Q: The target is a bacterial serine protease: MNWQELIKYSSVQLRKHDENDMPSSFGSGCLFDFKENRYLLTVFHVAEKSSKWSAQIKFNDHVQKIEVLFLNQFSYLADYSEDKKSIKDVEFSFHPVRPDLKIYFYNRTYKGETLEIKERPVFTVDDIGEPNKETMYGFSGDIHPTSFPDLNAFETTQLIYHGLKYDRLENGMHYFKLPENHPGHEIFQGCSGAPIIGEDGKLVSLVSGGCVDKNEIYGCNLQKCIRTLDYFLE

The starting minibinder is: MIRILYQPLNEDGIPIIRIQLKPDEDKELSKEEILEIVKAAVKHTGEENFGDSGEFDEDDALEVALDEVNADVTRLKPIK

The two are predicted to dock like this:
């Protein structure tokens, strides 16, 4: 799978449900295999424990409905201060899933014709890397959600964004510069938690936030987070 | 670094926070330091997930978290 395909297909769609089981917010994540177990990775703010979140799994042609996995067992990582009196999360969360769970990308017309189906890739420890200034980076996510209740349909626009350049590690976060011609003022709606992938095929971070005025996005020090999982998980 | 797992309720209707600690390589944590970290983690979980809504009983969650930390150091190994 080449770099642009990896960007396109790797981002798992996450949904926050309102009181009527309708999606009210969107986020992103990715699948990750570690020590024969499978996890959904995302950021702290997407996986709020008091909120009803789910991952979109596949479209079930038999009942003409999207199948979801409800998420209620998130763990998150945090650092403690030198005086031990405060906690700061590091924008890294993980949720165990079945080791045989498969999640699919669908491209469907509003009339129900399926144009493309792909199994979403699953990252492994060998796919994790450190960002560098020689490589370009990218991510994808779903933005601008629109509901069509009369058609029993829901539509999002897939943002596929590349051309990011790595800038620095600061306060535990990796910072990436956007190209001058592509201001990212809308890139965070639905993209939080999306895997950041380099031309070398390495997963280096998860989209956490950014500053449009400075043409920056940032995310966790993913390699440090994954090394920390080695201590916590068997 | 720490790992925080929050389960909304156990069978008694009390929220469970499970905390695993990875100390810095050359630094042991005293019981007092562990207590402060656990208190901070419970407070952080409550503030970030519930704010001031009153839906999170911080004292109950702290009692459960401290019970698990104090019960057996060997039981603080990774949860399967």
């Amino acid at each position: 799978m080449n770099w642009q395909e990896l960007i396109k297909y790797s981002s798992v769609q996450l949904r926050k449900h309102d009181e009527n089981d309708m999606p009210s917010s969107f986020g992103s994540g990715c699948l990750f295999d570690f020590k024969e177990n499978r996890y959904l990775l995302t950021v702290f703010h997407v996986a709020e424990k008091s909120s009803k979140w789910s991952a979109q799994i596949k479209f079930n042609d038999h009942v003409q409905k999207i199948e979801v996995l409800f998420l209620n067992q998130f763990s998150y990582l945090a650092d403690y201060s030198e005086d031990k009196k405060s906690i700061k999360d590091v924008e890294f969360s993980f949720h165990p899933v079945r080791p045989d769970l498969k999640i699919y990308f669908y491209n469907r017309t509003y009339k129900g014709e399926t144009l493309e189906i792909k199994e979403r890739p699953v990252f492994t420890v060998d796919d994790i890397g450190e960002p560098n200034k020689e490589t370009m980076y990218g991510f994808s996510g779903d933005i601008h959600p629109t509901s069509f209740p009369d058609l029993n349909a829901f539509e999002t626009t897939q943002l596929i964004y590349h051309g990011l350049k790595y800038d620095r590690l600061e306060n535990g976060m990796h910072y990436f510069k956007l190209p001058e011609n592509h201001p990212g003022h809308e890139i965070f709606q639905g993209c939080s938690g999306a895997p950041i992938i380099g031309e070398d095929g390495k997963l280096v971070s998860l989209v956490s936030g950014g500053c449009v005025d400075k043409n920056e996005i940032y995310g966790c020090n993913l390699q440090k987070c994954i090394r920390t999982l080695d201590y916590f998980l068997e | 670094m720490i790992r925080i797992l929050y389960q909304p309720l156990n069978e008694d209707g009390i929220p469970i926070i499970r905390i695993q600690l990875k100390p810095d390589e050359d630094k042991e944590l005293s019981k007092e330091e562990i207590l402060e970290i656990v208190k901070a983690a419970v407070k952080h979980t409550g503030e970030e997930n519930f704010g001031d809504s009153g839906e999170f009983d911080e004292d109950d969650a702290l009692e459960v978290a401290l019970d698990e930390v104090n019960a057996d150091v060997t039981r603080l190994k990774p949860i399967k």

All structures and effects on binding here are a prediction model's estimates, not measurements.

What does R3K+L21D+E48D do to the binder?

A: It is expected to hurt. The binder shifts, and first-strand position 3 trades a hydrogen bond with target S75 for a salt bridge with D79. Second-strand D21 hydrogen-bonds to target Y231, but helical D48 sits near target D89, where like charges may repel.

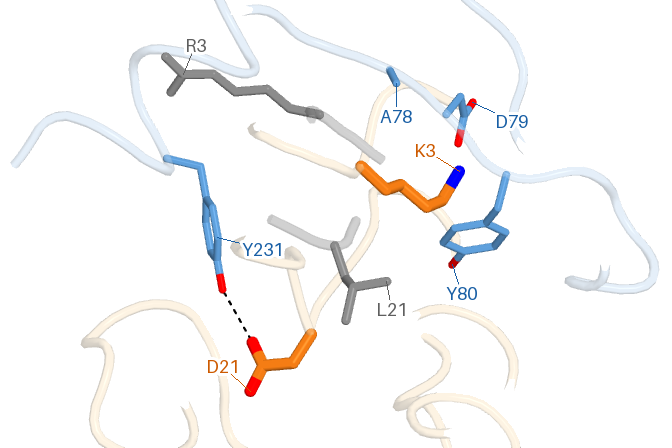
R3K and L21D near target A78, D79, Y80 and Y231, with old side chains gray, new ones orange and target residues blue. Throughout, dashed lines are the polar contacts of just the one model drawn; the discussion ignores those that don't recur across predictions.

Q: What about I4G+E36L+P78I?

A: The modelled interface deteriorates sharply, leaving no reliable placement. Binder I4 paired its backbone with target Y76, and helical E36 touched target K84. Glycine may loosen the strand, though the other replacements could contribute.

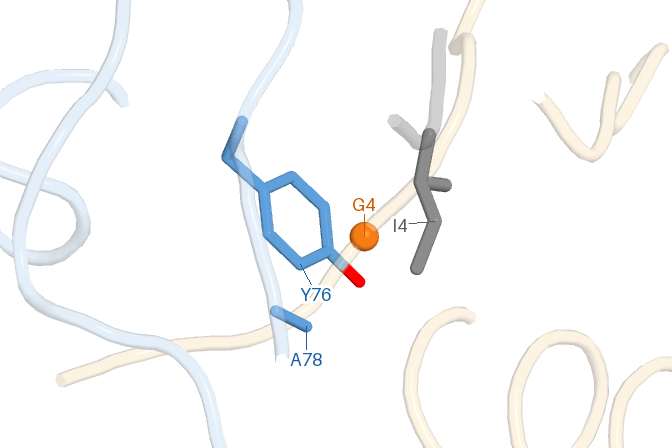
I4G on the earlier pose, near target Y76 and A78.

Q: And I2V+L5D+Q20M?

A: Predicted binding is about unchanged. On the binder's first strand, V2 keeps the backbone bond to target A78 with less side-chain contact, while D5 takes over R3's hydrogen bond to target S75. Second-strand M20 still meets target F232. The starting design stays.

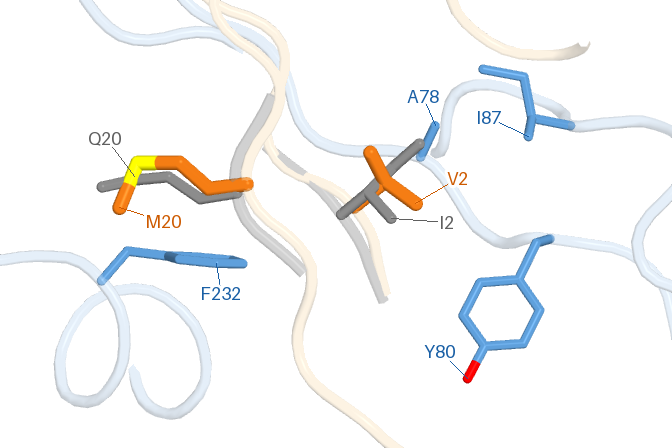
I2V and Q20M near target A78, Y80, I87 and F232.

Q: How does P23W+A41Y+I79N fare?

A: It is predicted to be very harmful, with no dependable binding position. Binder P23, in the second strand, and helical A41 only grazed the target, so large rings may not fit there.

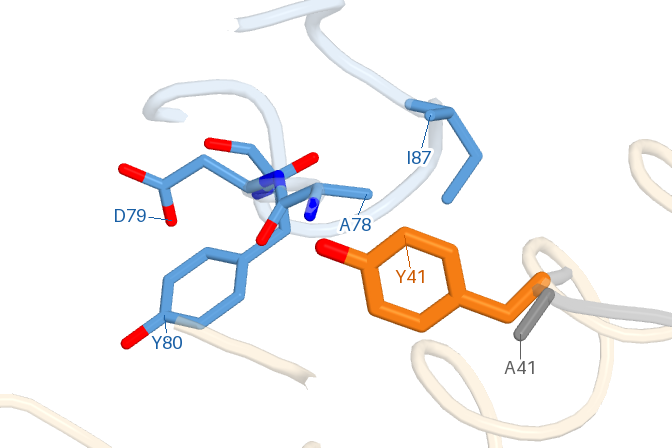
A41Y near target A78, D79, Y80 and I87.

Q: And L21T+I37Y?

A: This is expected to hurt badly, and the binder's placement becomes uncertain. Its helical I37 lay against target Y80 and K84, where tyrosine may be too bulky. Losing leucine at 21 could also weaken the fold.

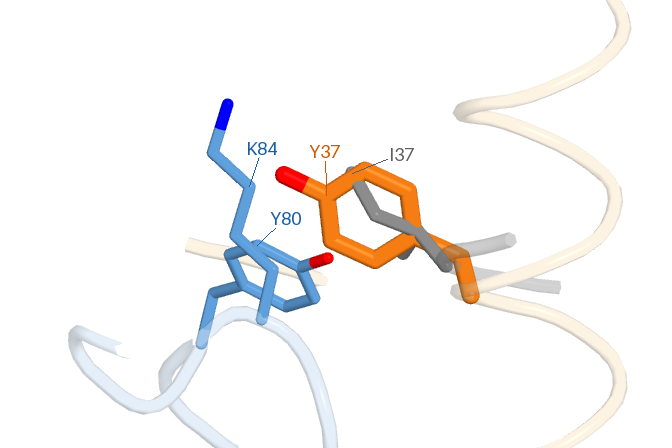
I37Y near target Y80 and K84.

Q: What happens with Y6L+Q7N?

A: The modelled interface improves greatly, making this the best design so far. Binder Y6 touched target K49, whereas L6 rests on target Y76 and pairs with its backbone. N7 brushes target F74 and S75. The strand slides by two residues, so binder I4 now pairs with target A78, and R3 forms a salt bridge with D79. This new alignment plausibly explains the gain.

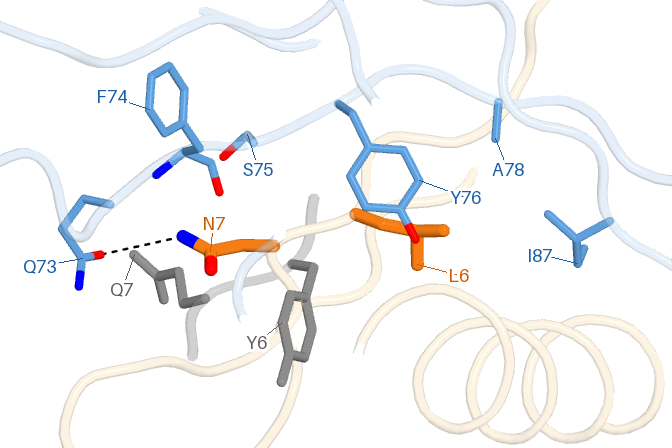
Y6L and Q7N near target Q73, F74, S75, Y76, A78 and I87.

Q: Building on that, L6V+F50I?

A: Predicted binding is much weaker. Binder V6 loses both backbone pairing and side-chain contact with target Y76, and helical I50 largely lets go of the target's K49–S50 loop. Both smaller side chains may fall short.

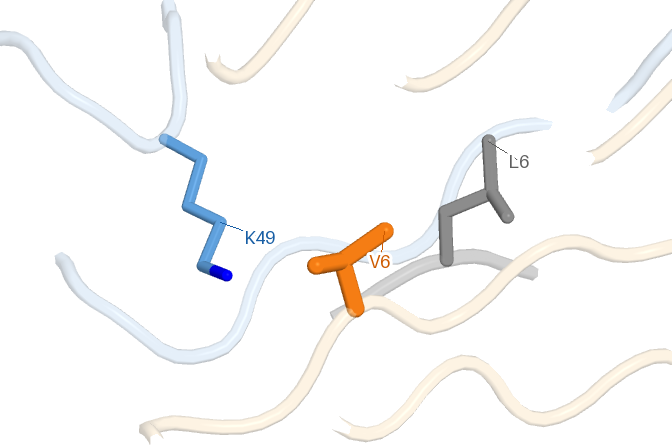
L6V near target K49.

Q: What about I2F+R18L?

A: It is predicted to diminish binding. Binder F2 retains target V90, K224 and C225 as neighbors but exchanges L77 for D79, perhaps a poorer partner for a nonpolar ring. Second-strand position 18 makes no lasting contact either way.

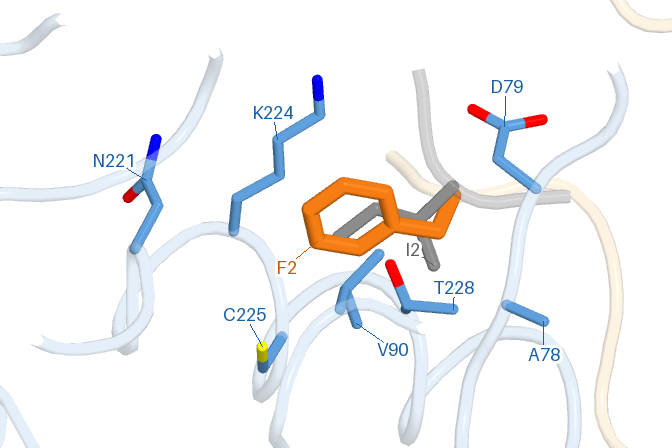
I2F near target A78, D79, V90, N221, K224, C225 and T228.

Q: And I4L+N49F+F50Y?

A: This is expected to help, and becomes the best design so far. Helical F49 gives up asparagine's hydrogen bonds but lies against target F44, E48 and Y76, with a backbone bond to K49. A ring probably suits those aromatic neighbors. Binder L4 keeps its pairing with target A78, while Y50 makes less contact than F50 did. No replacement is tested alone.

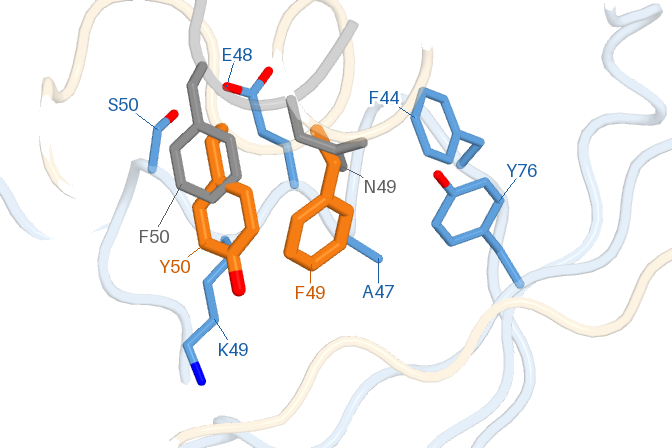
N49F and F50Y near target F44, A47, E48, K49, S50 and Y76.

Q: From there, E48N+T74S?

A: It is predicted to be harmless but no better, so it is not kept. Binder N48 still touches target F44 and adds a backbone bond to K49, suggesting its charge is dispensable. Position 74, in the binder's second helix, has no stable contact.

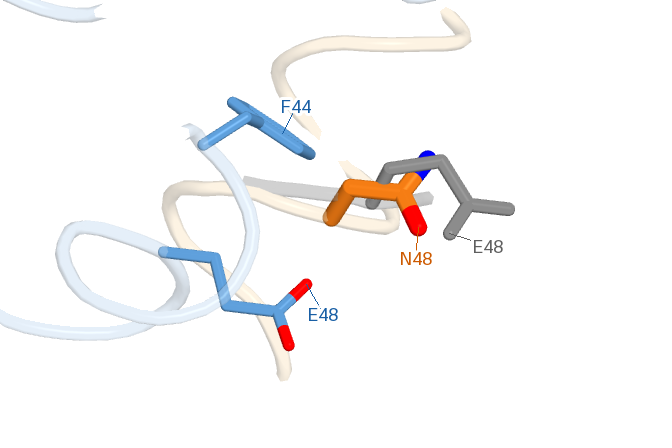
E48N near target F44 and E48.

Q: How about L21M+E36I+F49Y?

A: Predicted binding falls steeply. Binder Y49 keeps target F44 and Y76 but loses E48 and the K49 backbone bond. Binder I36 meets target K84 and K85, and M21 remains peripheral. The binder shifts and I2 unpairs from target Y80, with no single cause evident.

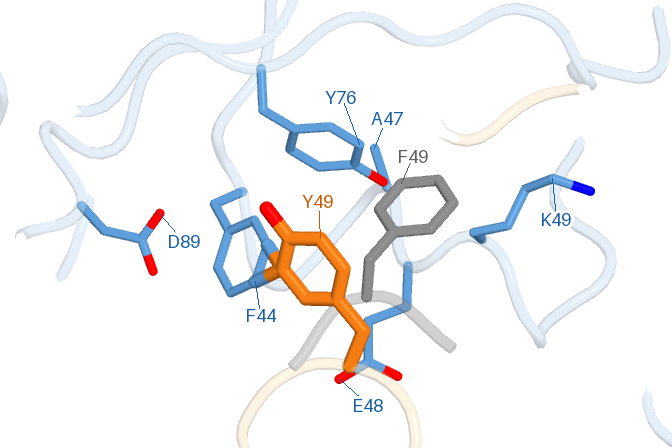
F49Y near target F44, A47, E48, K49, Y76 and D89.

Q: What does A40L+A65V do?

A: The modelled interface deteriorates. The binder's helical A40 sat against target Y80 and I87, whereas leucine leaves Y80 and spreads along K84 to I87. Binder I2 also unpairs from target Y80, so extra bulk may displace it. Second-helix position 65 stays out of contact.

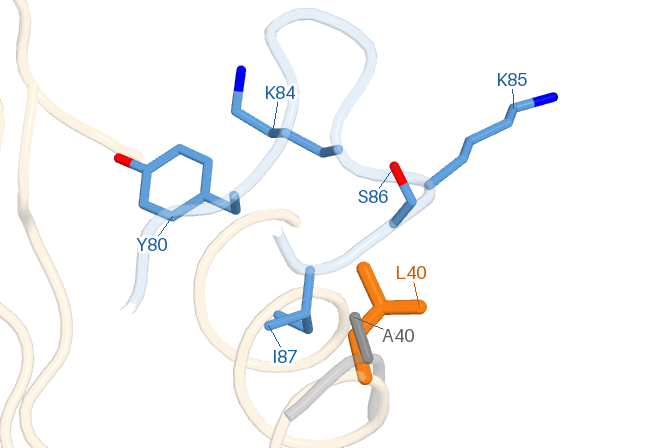
A40L near target Y80, K84, K85, S86 and I87.

Q: And L4I+T45Y?

A: It is predicted to be harmful. Helical Y45 swaps threonine's hydrogen bond with target Y76 for contact with F44, A78 and I87. Binder I4 also touches more residues, but the binder moves and I2 unpairs from target Y80, possibly through crowding.

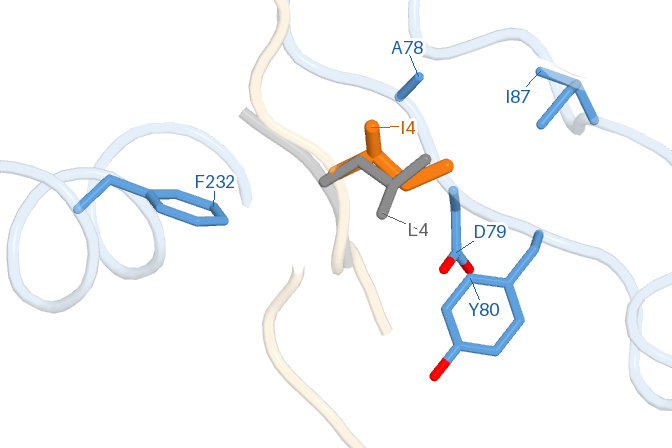
L4I near target A78, D79, Y80, I87 and F232.

Q: What about K43E+E48N?

A: Predicted binding is far weaker. Binder N48 now loses target F44, and second-strand K22 leaves target Y231 and F232. Since E48N was tolerated earlier, suspicion falls on the helix's charge reversal, K43E. That position has no lasting target contact, so the mechanism is unclear.

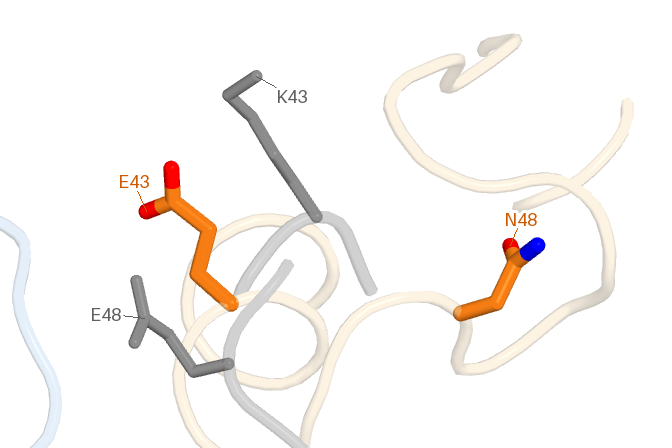
E48N and K43E, with no target residue close enough to draw.

Q: And L4I+L6Q+F49N?

A: It is expected to hurt considerably. The binder's strand slips back, with I4 pairing to target Y76 and Q6 to F74. Binder N49 touches only target K49. Losing both nonpolar side chains around target Y76 probably undermines the alignment.

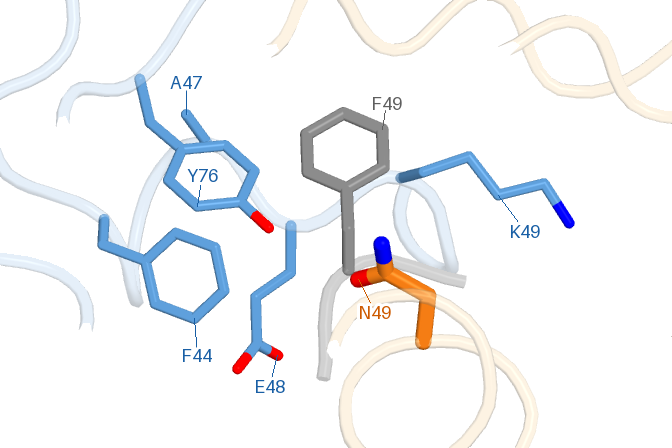
F49N near target F44, A47, E48, K49 and Y76.

Q: How does I2N+I37Y turn out?

A: It is predicted to diminish binding greatly, and no trustworthy arrangement emerges. Both binder isoleucines rested on target Y80, and I2 also paired with its backbone. Asparagine removes nonpolar surface, while I37Y again accompanies a collapse, though never alone.

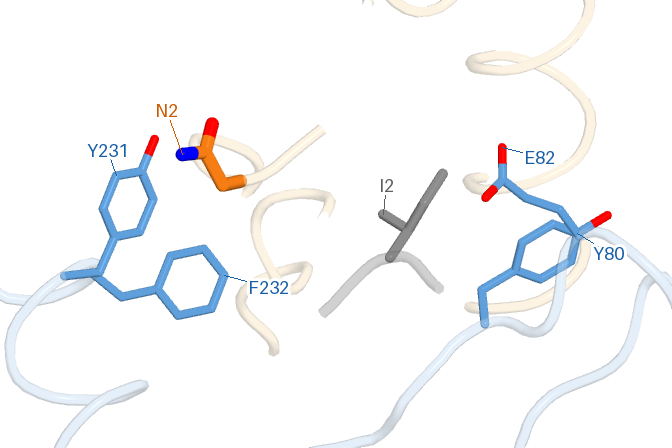
I2N on the earlier pose, near target Y80, E82, Y231 and F232.

Q: What about R3H+L6F+F49Y?

A: Predicted binding holds about level, so nothing is carried forward. Binder H3 hydrogen-bonds to target D79 instead of T228. Binder F6 preserves pairing with target Y76 and also reaches A78, while Y49 bonds to the target's K49–S50 backbone. Tyrosine at 49 can therefore be accommodated.

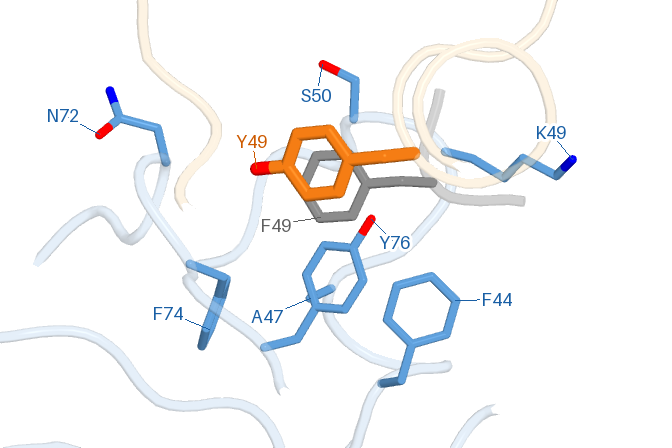
F49Y near target F44, A47, K49, S50, N72, F74 and Y76.

Q: And L4I+L6Y+S53D?

A: The modelled interface deteriorates markedly. Binder I4 and Y6 keep their backbone pairing, Y6 adds a hydrogen bond to target D89, and loop residue D53 makes no stable contact. Binder M1 loses its bond to target E82, but the contacts hardly explain so large a drop.

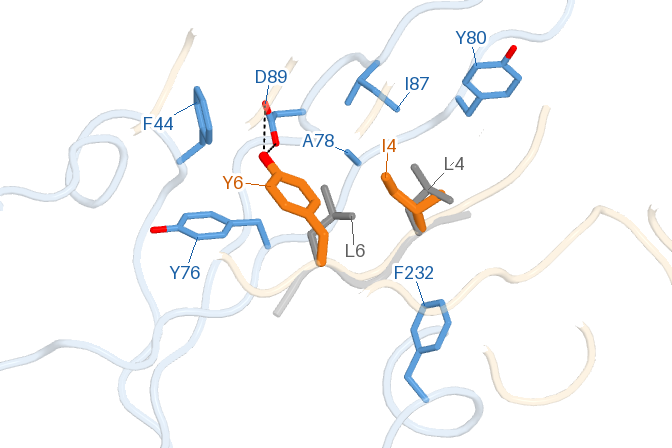
L4I and L6Y near target F44, Y76, A78, Y80, I87, D89 and F232.

Q: Which design is best overall?

A: The one carrying I4L+Y6L+Q7N+N49F+F50Y, with a confidently modelled interface and much stronger predicted binding than the start: MIRLLLNPLNEDGIPIIRIQLKPDEDKELSKEEILEIVKAAVKHTGEEFYGDSGEFDEDDALEVALDEVNADVTRLKPIK

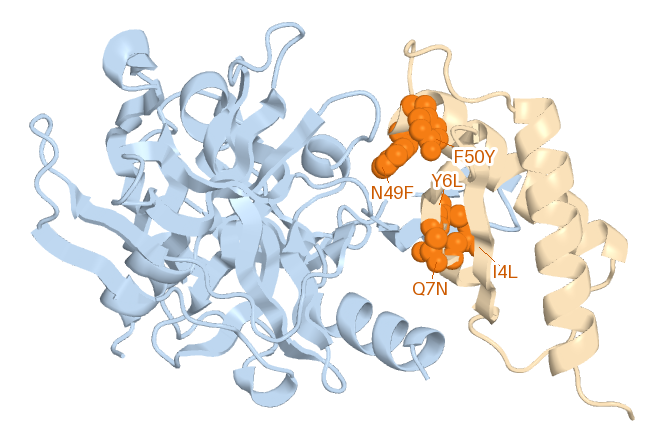
The final complex, with target pale blue, binder pale orange and changed side chains as orange spheres.

Q: What does this target want from a binder?

A: The predictions favor a strand whose positions 2, 4 and 6 pair with target Y80, A78 and Y76. These suit nonpolar side chains: isoleucine at 2, leucine at 4, and leucine or phenylalanine at 6. Between them, binder L5 covers target L77, F94 and F232, while N7 hydrogen-bonds to target S75.

On the binder's helix, they favor an aromatic ring at 49 beside target F44 and Y76, isoleucine at 37 against target Y80, and small residues at 40, 41 and 45.

They disfavor variants with glycine at 4, asparagine at 2, valine, glutamine or tyrosine at 6, added bulk at those compact helix positions, or K43E. Because replacements always come in groups, each individual preference remains an inference.